Minibinder variants against an Fe2OG dioxygenase domain-containing protein

The binder covered a helical stretch near the C-terminus of its target, an Fe2OG dioxygenase domain-containing protein, where alanines, leucines and tyrosines lay among charged residues. Binder helices 1 and 3 rested on this surface, while the end of helix 3 and the tail reached neighboring loops and strands. All structures and binding outcomes here were computed, not measured.

Target sequence: MAGNEPAKAAPVQLPVINISEASPAVGKAMVGAAIKYGFFYVDGASSDFSDDDVEGAFAMARKFFASPYEEKAAVKIGTDNKGWTGKHVETLDPKHQQRGDFKEAFNFGEFKNNKAQQPLPASLIPHEADLAHFISLCQKTCNQILTLLALGLDIPATFFTSRHDPTGPSGTTFRFLFYPSLTSPATSGFKPDADVRAGAHSDYGSITLLFQRDGQPGLEILTPAGEWAPVPVRPAGTASGGNGNGNNGFPPILINIADVLSYWTAGLLKSTVHRVVFPAEEQSGGGGKVSRDRYSMAYFCHPVGHTELVPVPSKLVEEQKRKQRGAGGGGGDLNGDGDGNEERVMTAQEHLAGRLAASYGGEKEEYIS

Starting binder sequence: DDDDDDDDDDKFILVLVLLIIRMIWMGMTQDESYKEFKERMPNRKISKDDFEKKLNRMMKKVKPKLNQQQ

In silico complex, binder last:
């Protein structure tokens, strides 16, 4: 249960990165945030997203989630990880949840020539080209971020982007998310000590882009001190916005490092555990605020699945690896042969398989007999 | 000897999960998965039917976790 919740910290202060120019200085600021928090904001005005792009995509999400059950059920998620998941279908932290997450989602896979490669619900069919466009902007933004991370690590600018080819098969997914408010019948019976919007987890892949709505908070990260810290939809003080920042324009895009990229960088870049809660002030006995629905959109960027996770040729990563081997690392430099290693280089999909397989060790009898 | 059996069993589970990820995310077919299984574990004797049963059972456990990419 959540009876011994970690202490709550003050809202985290994350930098806002301008990604309009691929400069080493911006890259170093970005890497610094990825090392310290695993999270940072991107200034929306520095991206290729217009206000209409973001508002239109959220309007499409609202239209879909408001559609009749029968329309949503007709596109229920299948074996290909595409489609609708209803409330309680996902349980991100089963050790601490009695019920599945209080959320709905819709997963989009790839588009080819502006055409979805999956069935679309009636509510979204008229918007197929707009969806394709939004997803293409997500991929472009991920390439800009991956370029900056490479520059900040002092490695070739294309090191990561060449391994995230969107034409190759991967786990890359775009997702609409809907978290009903506590005033909704969908949250009837919610129990503050047992239920959550999205359970504690880290993301797979390389990086995640998250689009959020003003007035719809709930995201928290687990700090290095072991405390849950809220991540504001907009950074405090409004310094993040350029001209007309206040309440104008869409909120900054939130970026986080995920498991594959963290592993690939020897843990240097942090894949930080996070969750989505009903804010305390919206709950019974809290601050008395009326609970609001929360909508978000997430783009999970993965390397091509068969990508070999070759050593990242950054001095920072090499130093991180050296620290992990310890001071007595007699095997390291004694041979003077960094590239003579016979260890097979793990692929991105093999890394994930190893992580998932470990969770079934206690049940292996069901599969080996 | 017992340790060797445990290592082979751990590898079998790892290979099953890998093949499932490829089926779900990469479009690999079940026939292709059995072919790759035989290449990765040539010494593991298992019928195609038994392989498919174990693969499908593991799929039911892996699929929800892969769908939860948050």
């Amino acid at each position: 249960m959540a009876g011994n919740e970690p202490a709550k910290a003050a809202p985290v202060q994350l930098p806002v990165i301008n990604i309009s120019e691929a400069s080493p200085a911006v890259g170093k600021a970005m890497v610094g945030a990825a090392i310290k928090y695993g999270f940072f904001y991107v200034d929306g005005a520095s991206s290729d997203f217009s206000d209409d792009d973001v508002e239109g995509a959220f309007a499409m999400a609202r239209k879909f989630f408001a559609s009749p059950y029968e329309e949503k059920a007709a596109v229920k998620i299948g074996t290909d990880n595409k489609g609708w998941t209803g409330k309680h279908v996902e349980t991100l932290d089963p050790k601490h949840q009695q019920r599945g997450d209080f959320k709905e989602a819709f997963n989009f896979g790839e588009f080819k020539n502006n055409k979805a490669q999956q069935p679309l619900p009636a509510s979204l069919i008229p918007h197929e080209a707009d969806l394709a466009h939004f997803i293409s902007l997500c991929q472009k933004t991920c390439n800009q971020i991956l370029t900056l991370l490479a520059l900040g690590l002092d490695i070739p600018a294309t090191f990561f982007t060449s391994r995230h080819d969107p034409t190759g098969p991967s786990g890359t997914t775009f997702r609409f998310l809907f978290y009903p408010s506590l005033t909704s019948p969908a949250t009837s019976g919610f129990k503050p000590d047992a239920d959550v919007r999205a359970g504690a987890h880290s993301d797979y892949g390389s990086i995640t882009l998250l689009f959020q709505r003003d007035g719809q908070p709930g995201l928290e990260i687990l700090t290095p001190a072991g405390e849950w810290a809220p991540v504001p939809v907009r950074p405090a003080g409004t310094a993040s916005g350029g001209n007309g920042n206040g309440n104008n324009g869409f909120p900054p895009i939130l970026i986080n490092i995920a498991d594959v990229l963290s592993y690939w960088t020897a843990g240097l870049l942090k894949s930080t555990v996070h969750r989505v809660v009903f804010p305390a002030e919206e709950q019974s006995g809290g601050g008395g605020k009326v609970s609001r629905d929360r909508y978000s959109m997430a783009y999970f960027c993965h390397p091509v699945g068969h990508t070999e996770l070759v050593p990242v040729p950054s001095k920072l990563v090499e130093e991180q690896k050296r620290k992990q081997r310890g001071a007595g690392g007699g095997g390291g430099d004694l041979n003077g042969d960094g590239d003579g290693n016979e260890e097979r280089v793990m692929t991105a999909q093999e890394h994930l398989a190893g992580r998932l397989a470990a969770s079934y060790g206690g049940e292996k009898e069901e599969y080996i007999s | 000897d017992d340790d060797d059996d445990d290592d082979d069993d751990d590898k079998f589970i790892l290979v099953l999960v890998l093949l499932i990820i490829r089926m779900i995310w990469m479009g690999m077919t079940q026939d292709e998965s059995y072919k790759e299984f035989k290449e990765r574990m040539p010494n593991r004797k298992i019928s195609k039917d038994d392989f498919e049963k174990k693969l499908n059972r593991m799929m039911k456990k892996v699929k929800p976790k892969l769908n939860q990419q948050q």

Each variant was built from and compared with the parent sequence, the best design at that point. Mutated positions belong to the binder, and their contact partners to the target.

The first mutation, L18T, replaced a helix 1 leucine that lay against target Q349, E350 and A353. As long as it was included, the binder was predicted to underperform the parent sequence. Threonine only grazed Q349 and A353, suggesting it was too short or polar for this patch.

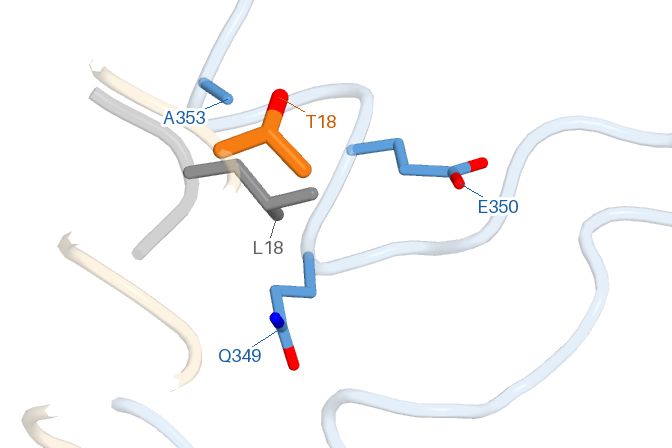
L18T beside target Q349, E350 and A353, with the old side chain gray, the new one orange and target residues blue. Only one of the repeated predictions is pictured each time, with dashes for its possible hydrogen bonds; the text follows the consensus of the predictions, so the two can differ.

The next variant combined D9T, L18V and I24V in helix 1 with L66M in helix 3. Besides the L18 contacts, D9 had touched target I368, L66 had touched L356, and I24 had skimmed T79, D80 and N81. In this variant, the predicted hold on the target was weaker. T9 added K364 and Y367, and V24 and M66 kept the old contacts, but V18 lost Q349. Shortening position 18 was again a plausible cause, though not isolated here.

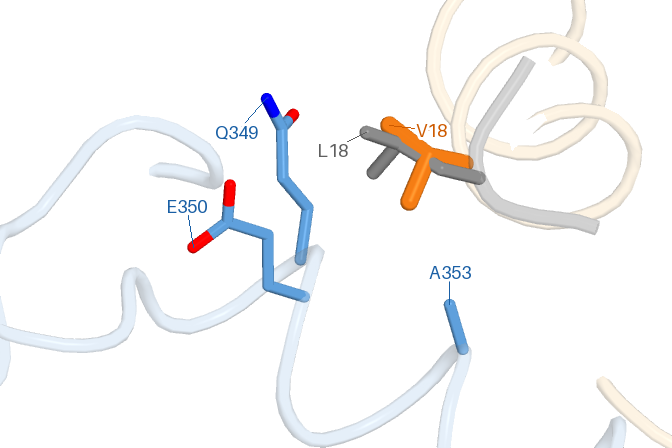
L18V with target Q349, E350 and A353.

W25Q replaced a helix 1 tryptophan that sat against target G171, H302 and L352. Following this mutation, the complex showed improved predicted binding, and the variant became the parent sequence. Glutamine settled against S170 and G171 and hydrogen-bonded to Q349, as binder R22 now also did. A smaller, polar side chain probably suited this polar edge better than a bulky ring.

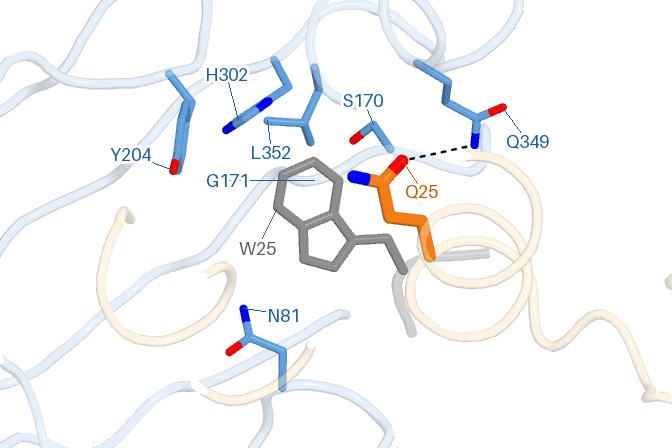
W25Q among target S170, G171, H302, Q349 and L352.

In the tail, Q68E altered a glutamine resting on target E90. Once it was introduced, the binder was expected to bind about as before, and the parent sequence stayed. Glutamate kept that contact and hydrogen-bonded to the T91 backbone, a gain perhaps offset by the like charge of E90.

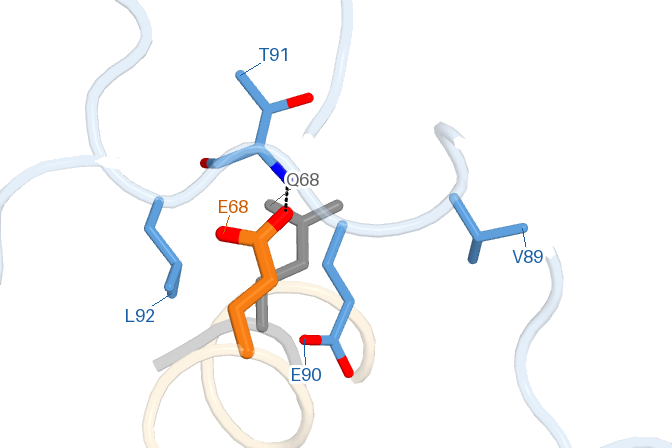
Q68E near target V89, E90, T91 and L92.

P64Q replaced a helix 3 proline that had no lasting contact with the target. With it included, the binder was predicted to outbind the parent sequence, and it was carried forward. Glutamine made no lasting contact either. Elsewhere, binder F12 gained target I368, and binder I24 and K63 gained N81, while other contacts disappeared. Proline lacks the backbone hydrogen used in helical hydrogen bonding, so removing it may have helped the helix settle.

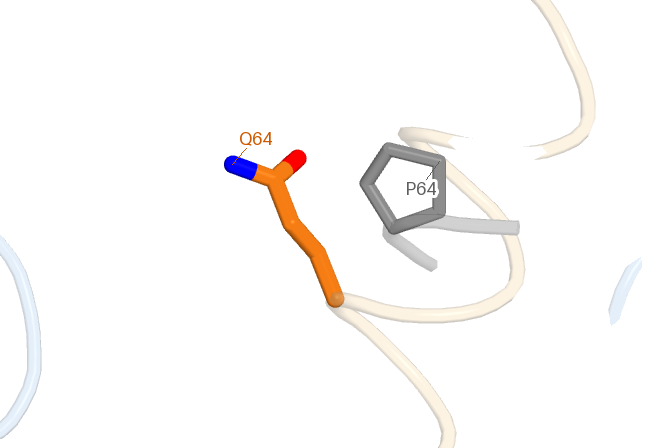
P64Q, with no target residue close enough to draw.

V17F enlarged a helix 1 valine nestled among target A353, L356, A357 and Y360. In this variant, the modelled hold was essentially unchanged, and valine stayed. Phenylalanine touched the same residues, so the patch apparently accommodated extra bulk without rewarding it.

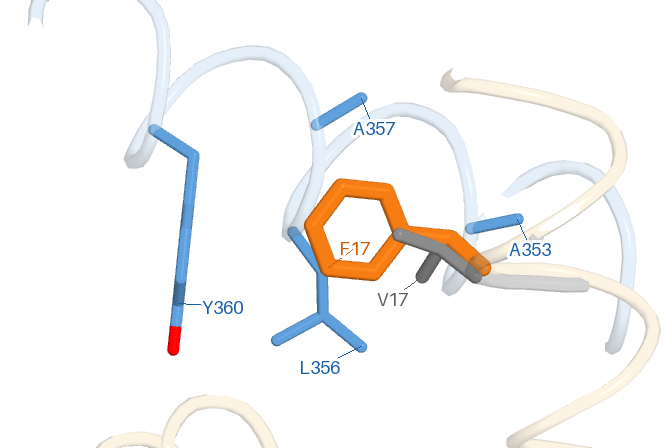
V17F against target A353, L356, A357 and Y360.

F12V, R22I and I24F in helix 1 came with R44L in a loop. F12 had touched target I368, R22 had hydrogen-bonded to Q349, I24 had touched N81, and R44 had brushed I368. Following these mutations, predicted binding was severely impaired. F24 spread over T79, D80 and N81, but V12 and L44 made no lasting contact, and I22 lost the hydrogen bond. Binder K54 and R57 also lost bonds to the target backbone. The losses probably outweighed the gains, but no single mutation could be blamed.

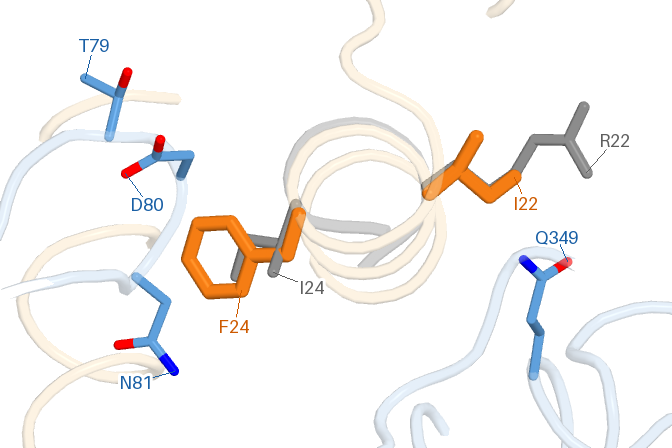
I24F and R22I with target T79, D80, N81 and Q349.

Another variant joined K54Q and N67D in helix 3 to Q68I and Q70Y in the tail. K54 had hydrogen-bonded to the backbone of target Y367 and S369, N67 to N81, N107 and R175, and Q70 to D203, N256 and H274; Q68 had made only glancing contacts. Once these were introduced, the binder was predicted to bind much as before, and none was kept. D67 formed salt bridges with K103 and R175, and Y70 reached T208, L210 and F300, while Q54 lost the backbone bonds and I68 stayed marginal. Gains and losses may have cancelled.

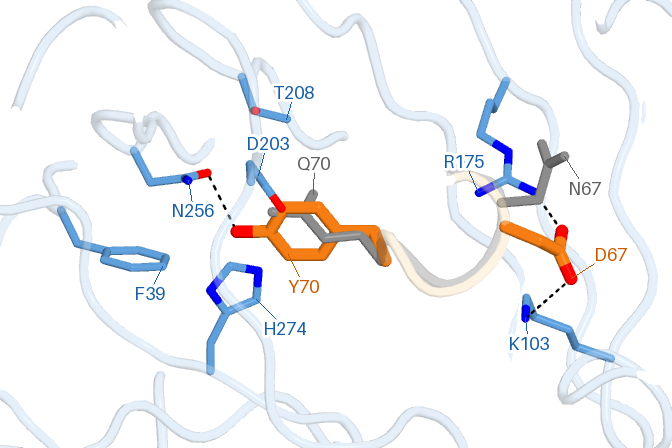
Q70Y and N67D with target K103, R175, D203, T208, N256 and H274.

R57K changed a helix 3 arginine that leaned on target Y367 and hydrogen-bonded to the E366 backbone. With it included, the binder was expected to track the parent sequence closely, and the variant was set aside. Lysine touched both residues and formed a salt bridge with E366, apparently an even trade.

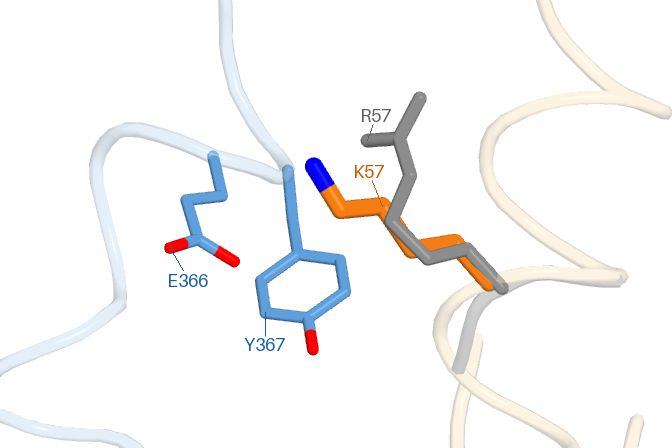
R57K beside target E366 and Y367.

D9E, D10E and Q25N in helix 1 were combined with N67D. D9 had touched target I368, D10 had formed a salt bridge with K364, and Q25 and N67 had made the hydrogen bonds described above. In this variant, the computed hold was about the same, and the parent sequence stayed. Both glutamates lost contact and N25 retained only S170, while D67 again paired with K103 and R175. Either those salt bridges compensated, or the lost contacts mattered little.

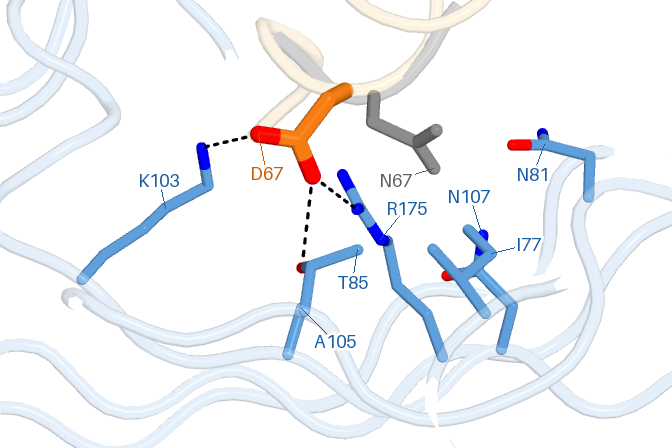
N67D among target N81, T85, K103, N107 and R175.

R22M, R57K, K63I and Q68E were then made together. R22 had hydrogen-bonded to target Q349 and R57 to the E366 backbone. K63, in helix 3, had bonded to the G78 backbone and touched N81, while Q68 had skimmed D101, K103 and H201. Following these mutations, the complex showed improved predicted binding, and all four entered the parent sequence. I63 lay against I77 and N81, K57 touched E366 and Y367, and binder M59 gained T79; M22 and E68 made only faint contact. Since R57K and Q68E had each been neutral alone, nonpolar packing by I63 was a plausible explanation, though it was never isolated.

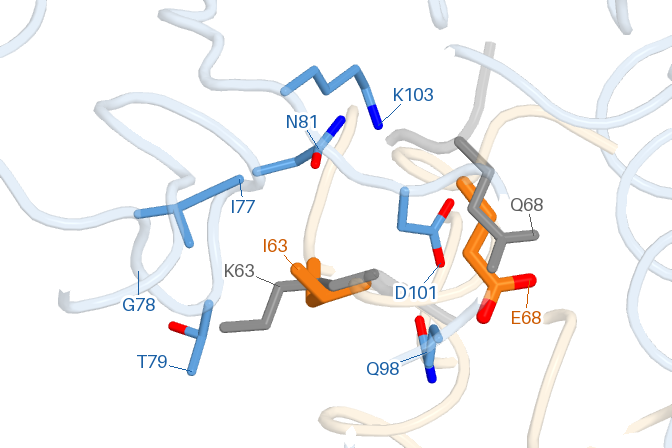
K63I and Q68E with target I77, G78, N81, D101 and K103.

I24V was next joined by K61I, L66I and N67S in helix 3. I24 had grazed the target loop around D80, K61 had touched Y360 and paired with E363, L66 had contacted N81, Y204 and L356, and N67 had bonded to N81, N107 and R175. Once these were introduced, the binder was predicted to bind more loosely. V24 changed little, but I61 lost the salt bridge, I66 retained only L356, and S67 made only a backbone bond to R175. Binder I63 also lost its contacts. The combined erosion along helix 3 probably explained the decline.

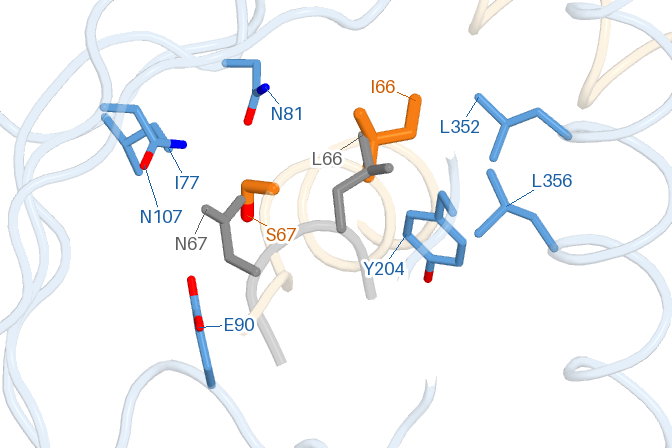
N67S and L66I with target N81, N107, Y204 and L356.

F12L replaced a helix 1 phenylalanine that now only brushed target Y367 and I368. As long as it was included, the binder was predicted to fall far short of the parent sequence. Leucine made no lasting contact, and the binder shifted on the target, with binder D9 losing I368 and binder I13 losing Y367. The ring may have supported the binder's own fold, which would also fit the large decline in the variant containing F12V.

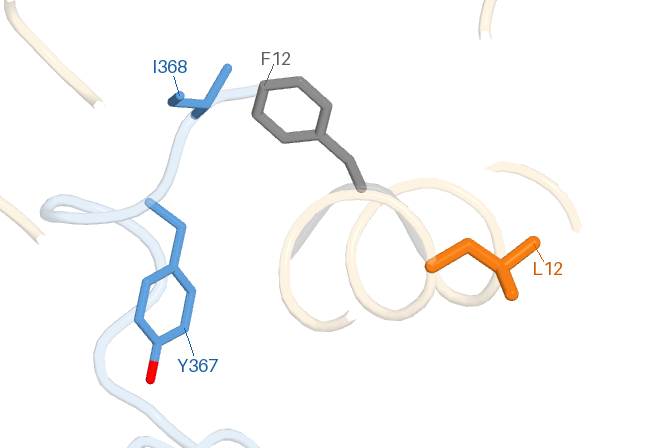
F12L near target Y367 and I368.

M59A trimmed a helix 3 methionine resting on target T79. In this variant, the predicted hold was about the same, and methionine stayed. Alanine lost the contact, suggesting that it contributed little.

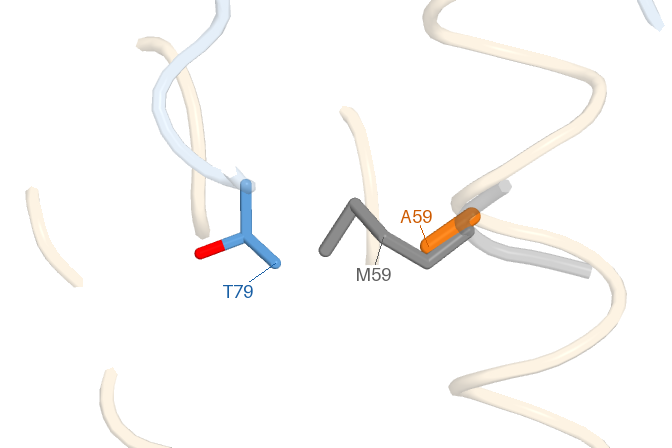
M59A beside target T79.

M59R put a charge in place of the same methionine on target T79. Following this mutation, modelled binding was essentially unchanged, and it was not kept. Arginine touched T79 and hydrogen-bonded to its backbone. With alanine also tolerated, the position seemed permissive.

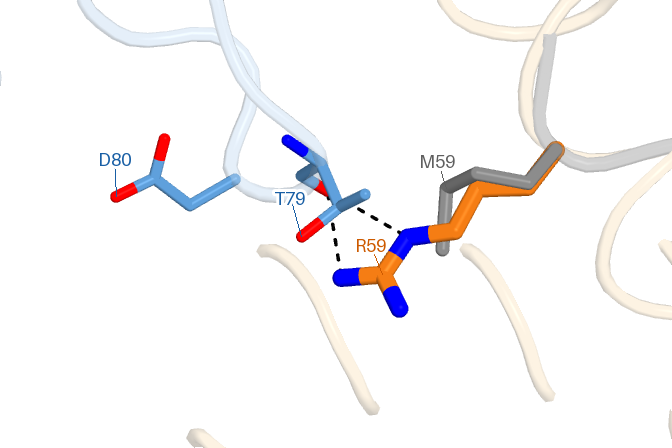
M59R beside target T79 and D80.

The best design carried R22M, W25Q, R57K, K63I, P64Q and Q68E. It was predicted to bind far better than the starting binder, with a confidently modelled interface.

Final binder sequence: DDDDDDDDDDKFILVLVLLIIMMIQMGMTQDESYKEFKERMPNRKISKDDFEKKLNKMMKKVIQKLNEQQ

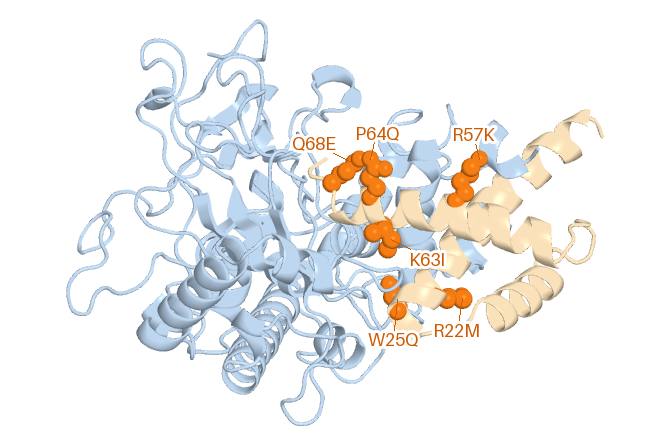
The final complex, with the target pale blue, the binder pale orange and side chains that differ from the start as orange spheres.

Overall, the predictions favored a nonpolar helix 1 face, with binder V17, L18 and I21 covering the target helix around A353 and L356. Leucine did better than shorter residues at 18, and glutamine better than tryptophan at 25. In helix 3, binder K54, K57, M58 and K61 covered the region of target Y360 and Y367. The favored design then placed nonpolar I63 against target I77, leucine at 66, and a hydrogen-bonding asparagine at 67, where aspartate was tolerated in combinations. Two preferences lay beyond direct contact: phenylalanine at 12, and glutamine over proline at 64. Extra bulk at 17 and single changes at 57, 59 and 68 brought no predicted gain. The predictions argued against shrinking positions 12 or 18, or stripping the contacts of 61, 66 and 67 together.